Fitting a helical minibinder to a WXG100 protein

A long, oily surface is an awkward thing to bind. The site on this WXG100 family type VII secretion target is largely helical, lined with leucines, isoleucines and methionines and interrupted by charged and polar side chains. A binder has to cover the greasy stretches without stranding a charge away from water.

The target sequence is: MGQVHATQEQLNAMAQRCEDTGQSIARGMAHLLDRIQSLGGAGFQGTANNALQDVSVQLNDGLTKIINALDELAGKMSNASKQYGQHDEDAAQEIRSAAASTGDSSVISILRG

The starting binder, two helices joined by a loop, is: MIESLEKIAKKTFKKLLKKLAKMFEKFFERLKKIAPGQSDRVKYIIRQTKSETERLIRKLLSSA

Predicted structure:
Amino acid sequence: MGQVHATQEQLNAMAQRCEDTGQSIARGMAHLLDRIQSLGGAGFQGTANNALQDVSVQLNDGLTKIINALDELAGKMSNASKQYGQHDEDAAQEIRSAAASTGDSSVISILRG
Amino acid sequence: MIESLEKIAKKTFKKLLKKLAKMFEKFFERLKKIAPGQSDRVKYIIRQTKSETERLIRKLLSSA
Repeated sequence: MGQVHATQEQLNAMAQRCEDTGQSIARGMAHLLDRIQSLGGAGFQGTANNALQDVSVQLNDGLTKIINALDELAGKMSNASKQYGQHDEDAAQEIRSAAASTGDSSVISILRG
Repeated sequence: MIESLEKIAKKTFKKLLKKLAKMFEKFFERLKKIAPGQSDRVKYIIRQTKSETERLIRKLLSSA
């Protein structure tokens, strides 16, 4: 059946979705930071301006961590997809090796063994 | 039973999006606390930024 290939396609699709999502967040973050600068220019005063800067730094840090986590998730799914393909190939190679080791028609001794 | 890798990936992806949504919620809550008595221009920018942010999050969550 195509169970392994369907899972690989689903993992690859999810990886692409994580990458697309990360790019969307990065663009939104740039726009948000521009809006935050406008708040400072719009007249935040004194300790309120200090609080605005503090909250903005915390937001920027958190957004960056989420973007990095999405990138890591995409990479892990791509690696998992590759392992599925290699695992099937490894199994086929072991089967071929067993048959080749007989050199003749002693397939039954392999199955016994 | 062990969950499929796809289901684990979807759960992790949704978890990250929920963290993103919560971070913005906290940001706007704090912004409202530190901007009392601000001008109409400041209130407008905050409203616009919040609306745009909520649209982005809804779009991301609806594709999950």

Every structure and every change in binding described here is predicted, and none has been measured. Each trial makes one or more substitutions in the binder and is compared with the current lead, initially the starting design.

What happens with Q48Y+S63Y, on the binder's second helix? Q48 only grazes target R35, and S63 only grazes target R17. The pair is computed to be strongly unfavorable and is dropped. The binder no longer settles into a reliable position. Tyrosine may be too bulky at one or both sites, but the two cannot be separated.

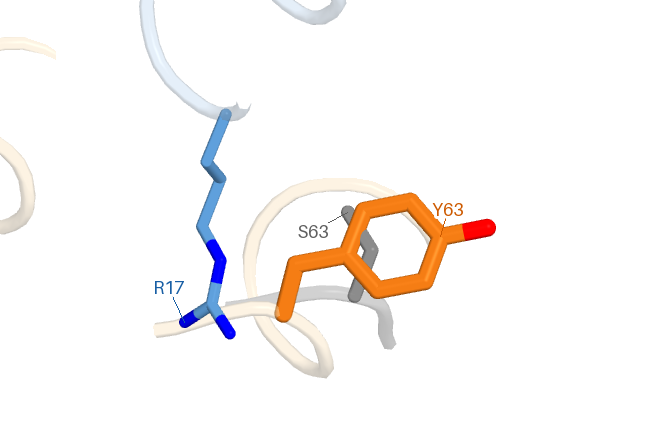
S63Y beside target R17, with the old side chain in gray, the new one in orange and target residues in blue. Only one of the repeated predictions is pictured each time, with dashes for its possible hydrogen bonds; the discussion ignores those that don't recur across predictions.

How does R30I fare? On the first helix, R30 forms a salt bridge with target D54, hydrogen bonds to Q58 and rests on V55. Predicted binding is about the same, so arginine stays. Isoleucine keeps only the V55 contact, suggesting that the polar links add little, perhaps because water competes for them.

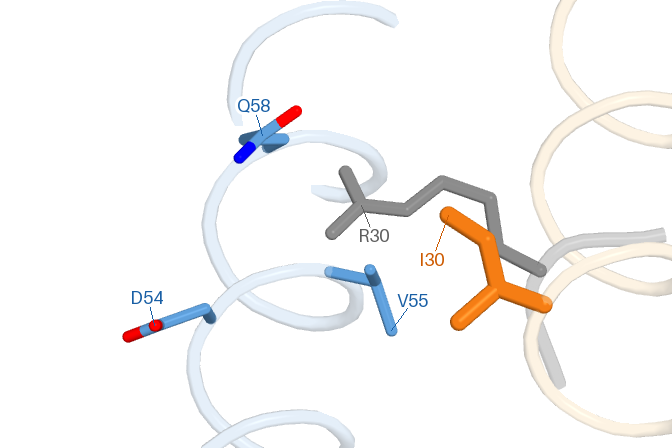
R30I with target D54, V55 and Q58.

What about F24Q, midway along the first helix? F24 lies against target L59. The substitution is computed to be unfavorable and is set aside. Glutamine merely brushes target L63, and a polar amide is probably a poor replacement for a ring among leucines.

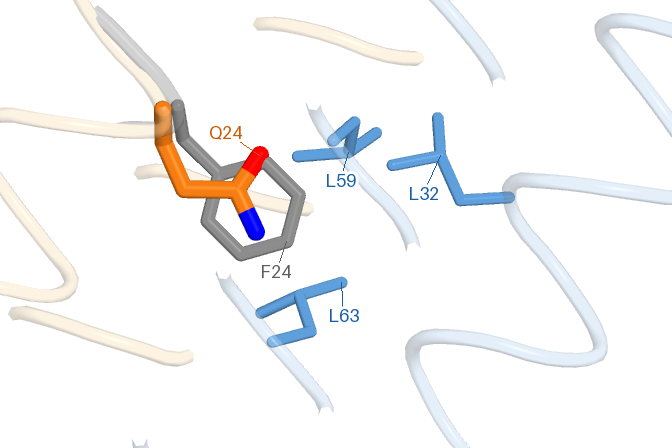
F24Q with target L32, L59 and L63.

What does R30T do to the arginine's site beside target D54, V55 and Q58? It is computed to be neutral, and the current lead stands. Threonine, like isoleucine, touches only V55, so a short side chain seems sufficient here.

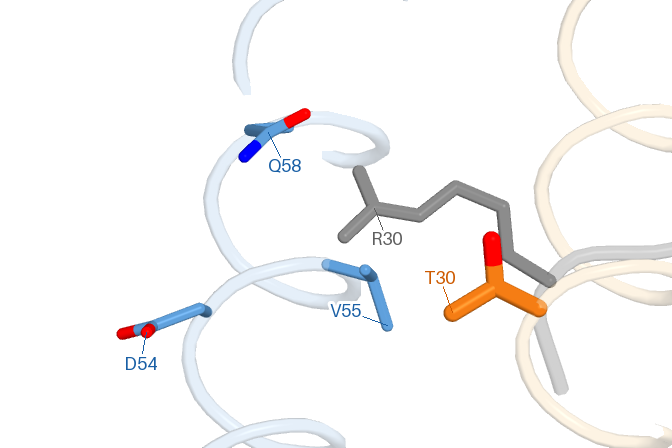
R30T with target D54, V55 and Q58.

How does the first helix take K19L? K19 has no lasting contact with the target. The change is computed to be favorable, and this design becomes the current lead. Leucine packs against target I66, T102 and V107, probably extending the hydrophobic face where a charged lysine contributed little.

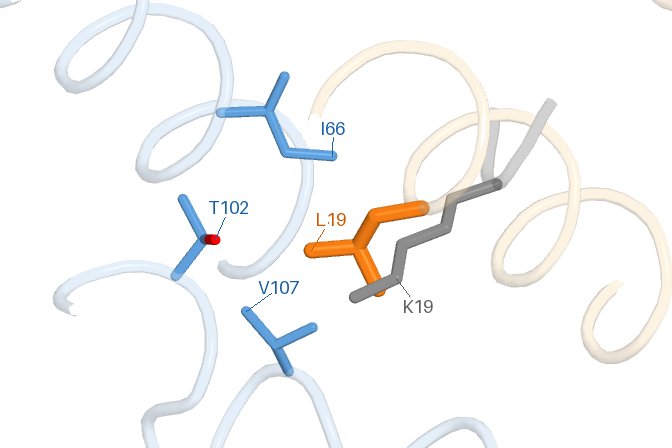
K19L with target I66, T102 and V107.

What follows from I8E, near the start of that helix? In the current lead, I8 rests on target A92, I95 and R96. The result is computed to be favorable, and E8 is kept. Glutamate forms a salt bridge with target K76, and the binder shifts, bringing its A9 against target L73. The charge pair is a plausible cause, though the new seating may contribute too.

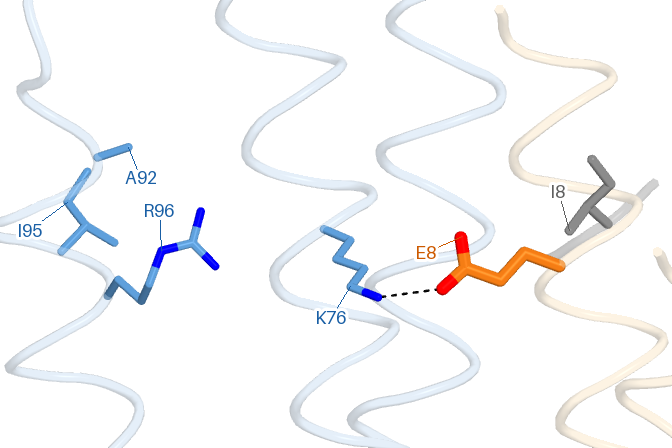
I8E with target K76, A92, I95 and R96.

What difference does the added hydroxyl of F24Y make, where phenylalanine meets target L59? It is computed to be unfavorable, so F24 remains. Tyrosine still lies on L59, and the contacts offer no clear explanation. A hydroxyl among leucines may carry a cost in this setting.

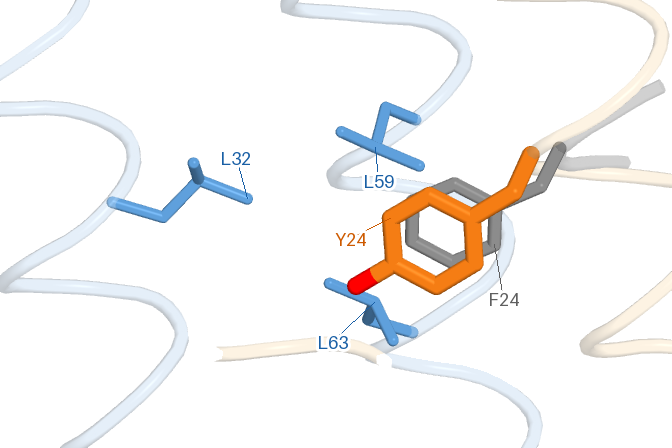
F24Y with target L32, L59 and L63.

How does the binder respond to L16S? L16 sits in the first helix against target I66, A69 and L70. The substitution is computed to be strongly unfavorable and is discarded. No dependable binding arrangement emerges. Small, polar serine likely leaves a hole in the middle of the hydrophobic interface.

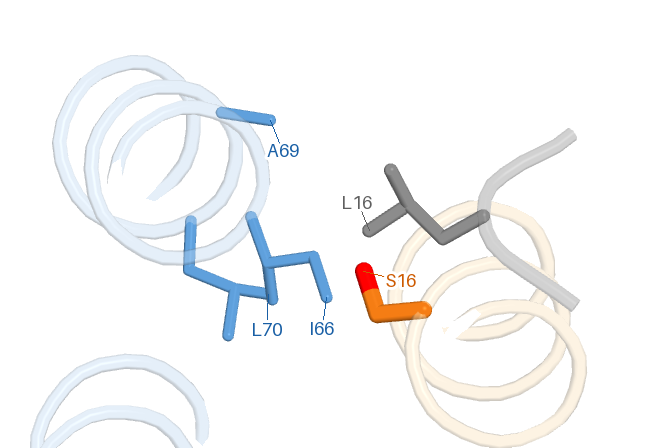
L16S with target I66, A69 and L70.

What comes of R30K, given that R30 now touches only target V55? Computed binding is essentially unchanged, and arginine is retained. Lysine keeps V55 and adds a hydrogen bond to target Q58, again suggesting that polar bonds from this position count for little.

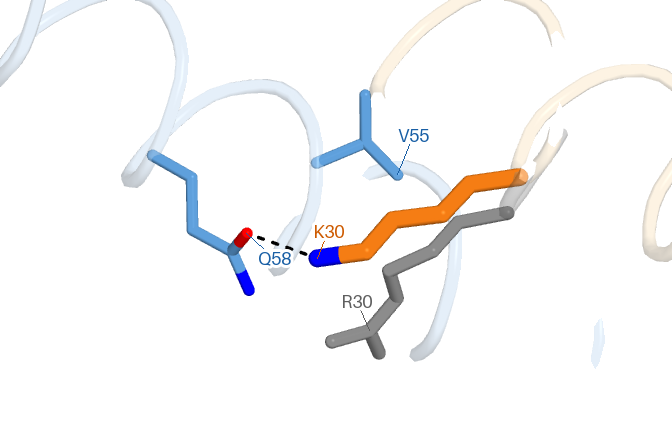
R30K with target V55 and Q58.

How does E3R+M23T perform? Both are on the first helix, where E3 has no steady partner and M23 lies on target G62 and L63. Together they are computed to be favorable, and both join the current lead. R3 also lacks a steady partner. T23 packs on target L59 and G62 and makes a hydrogen bond involving the backbone with Q58, which binder K26 now also touches. A smaller residue may fit more closely over glycine, but the charge reversal at position 3 could also matter.

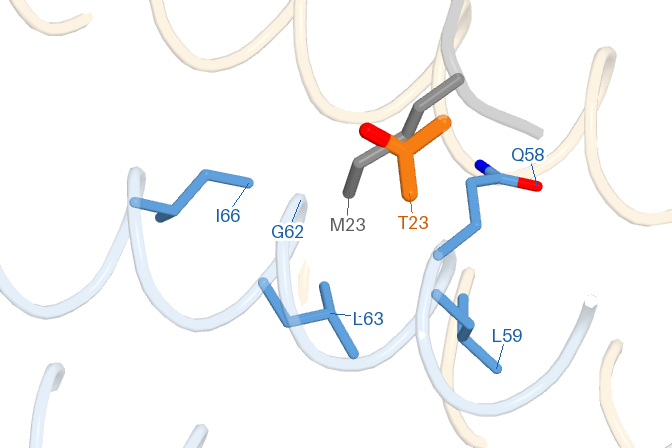
M23T with target Q58, L59, G62, L63 and I66.

What is the effect of L61F, near the end of the second helix? L61 makes no consistent target contact. This one is computed to be unfavorable and is left behind. The ring reaches target L73, but binder F13 loses target C18 and L70, so the newcomer may be crowding a more useful neighbor.

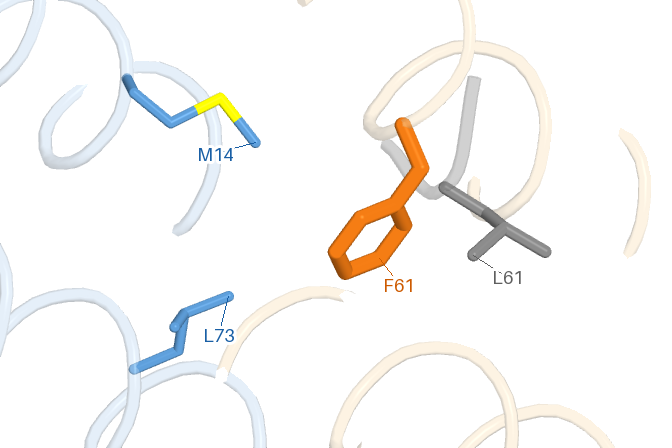
L61F with target M14 and L73.

Does K18R change anything? K18, on the first helix, has no regular contact with the target. The swap is computed to be neutral and is not adopted. Arginine finds no partner either, as expected when one exposed positive charge replaces another.

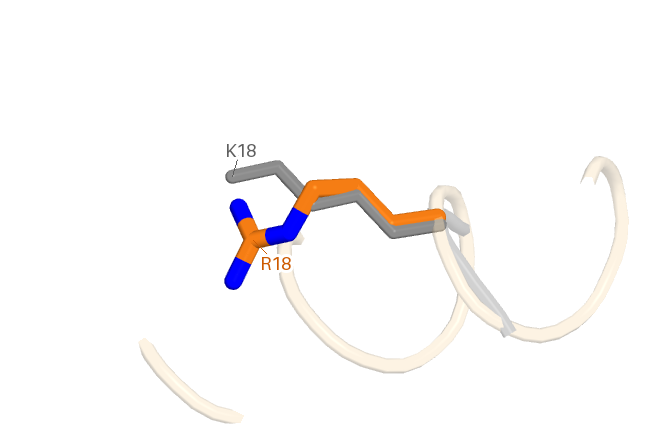
K18R, with no target residue near enough to be drawn.

And E6M, early in the first helix? E6 has no stable target contact at this stage. The prediction shows little difference, so glutamate stays. Methionine packs against target M14 and M77, and the contacts do not explain why that brings no gain.

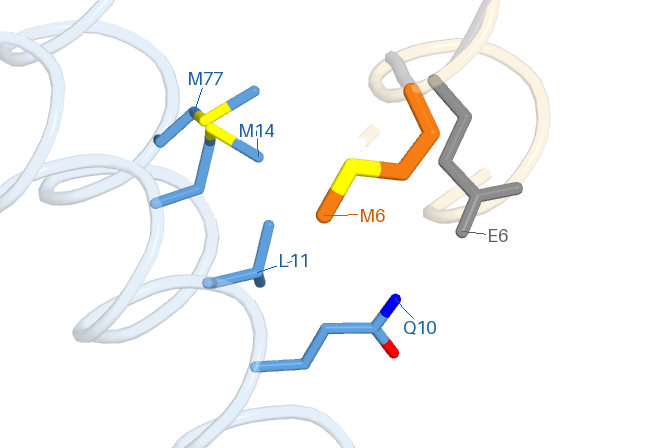
E6M with target Q10, L11, M14 and M77.

What does F24Y+A35L+I45L produce? F24 touches target L32 and L59, A35 in the loop touches target F44, and I45 in the second helix touches target R35 and L39. The combination is computed to be favorable, and all three carry forward. Y24 lies on target L59 and L63, while both leucines keep their predecessors' partners and may fit them better. No single substitution can take the credit. F24Y alone was unfavorable in an earlier lead, so either the others outweigh it or its surroundings now suit it.

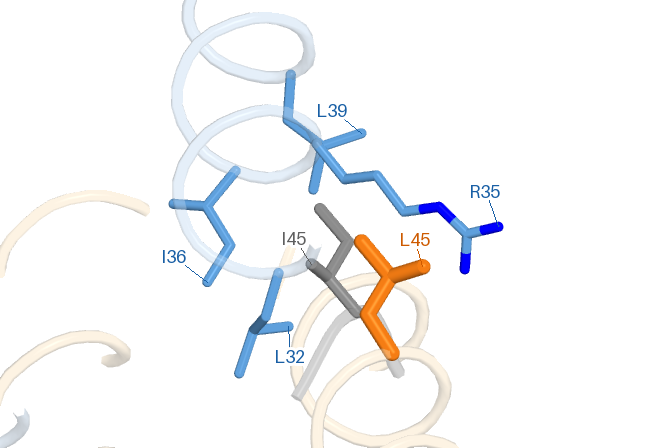
I45L with target L32, R35, I36 and L39.

Where does T12K lead? T12, on the first helix, rests against target L73. The outcome is computed to be strongly unfavorable, and threonine is kept. Lysine still touches L73, but the binder shifts and its E8 loses the salt bridge to target K76. A long, positive side chain probably fits poorly beside a leucine and near another lysine.

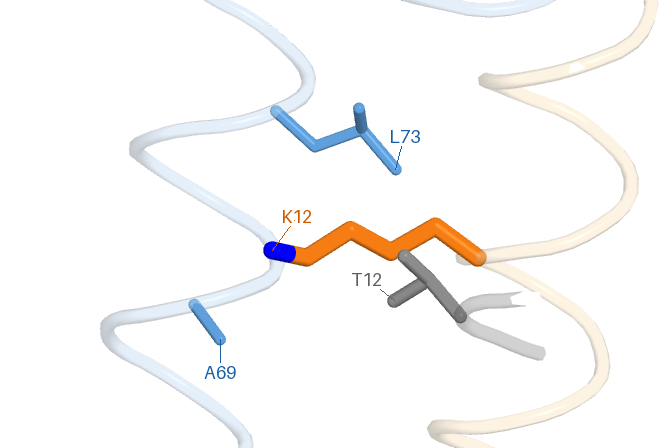
T12K with target A69 and L73.

How does F13E+L35A+T49I turn out? Binder F13 nestles among target M14, C18, L70 and L73, L35 touches target F44, and T49 lies on target G28 and L32. The set is computed to be strongly unfavorable and is rejected. The binder moves, with E13 touching target C18 and hydrogen bonding to T21. A35 has no steady contact, and I49 meets target L32, R35 and L39. Putting a charge into the phenylalanine's oily pocket is the likeliest problem, though this trial does not isolate it.

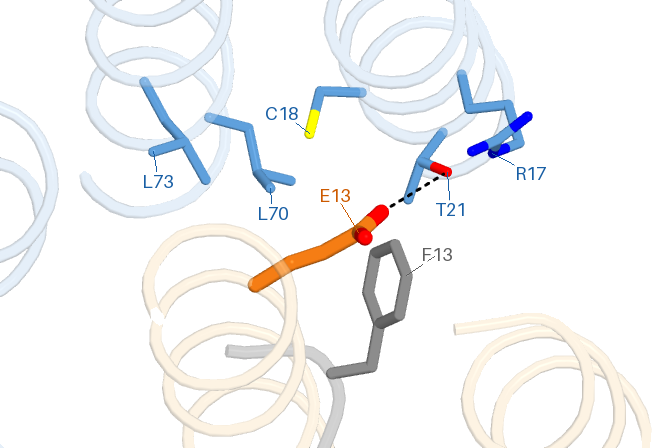
F13E with target R17, C18, T21, L70 and L73, the old binder overlaid on the new pose.

The best design overall carries E3R+I8E+K19L+M23T+F24Y+A35L+I45L. It is predicted to bind far better than the starting design, with a confidently modelled interface.

Its sequence is: MIRSLEKEAKKTFKKLLKLLAKTYEKFFERLKKILPGQSDRVKYLIRQTKSETERLIRKLLSSA

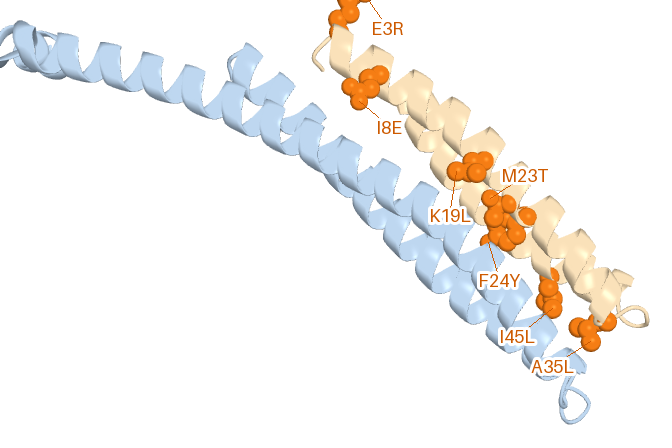
The final complex, with the target in pale blue, the binder in pale orange and side chains that differ from the start as orange spheres.

For this target, the predictions favor a continuous hydrophobic stripe along the binder's first helix. F13 fills the pocket at target M14, C18, L70 and L73, while L16, L19 and L20 gather around target I66. An aromatic ring at binder position 24 covers target L59, as does F27, which is untested. Compact threonines suit binder positions 12 and 23, facing target L73 and G62, and glutamate at position 8 pairs with target K76. Binder L35 and L45 cover target F44 and L39, though their support comes only from combined substitutions.

The predictions are indifferent to the changes tried at binder positions 6, 18 and 30. They argue against serine at 16, glutamine at 24, lysine at 12 and probably a charge at 13. Added rings on the second helix, at 61 or at 48 and 63 together, are also disfavored. Preserving the fit of the central stripe appears to matter more than adding contacts around it.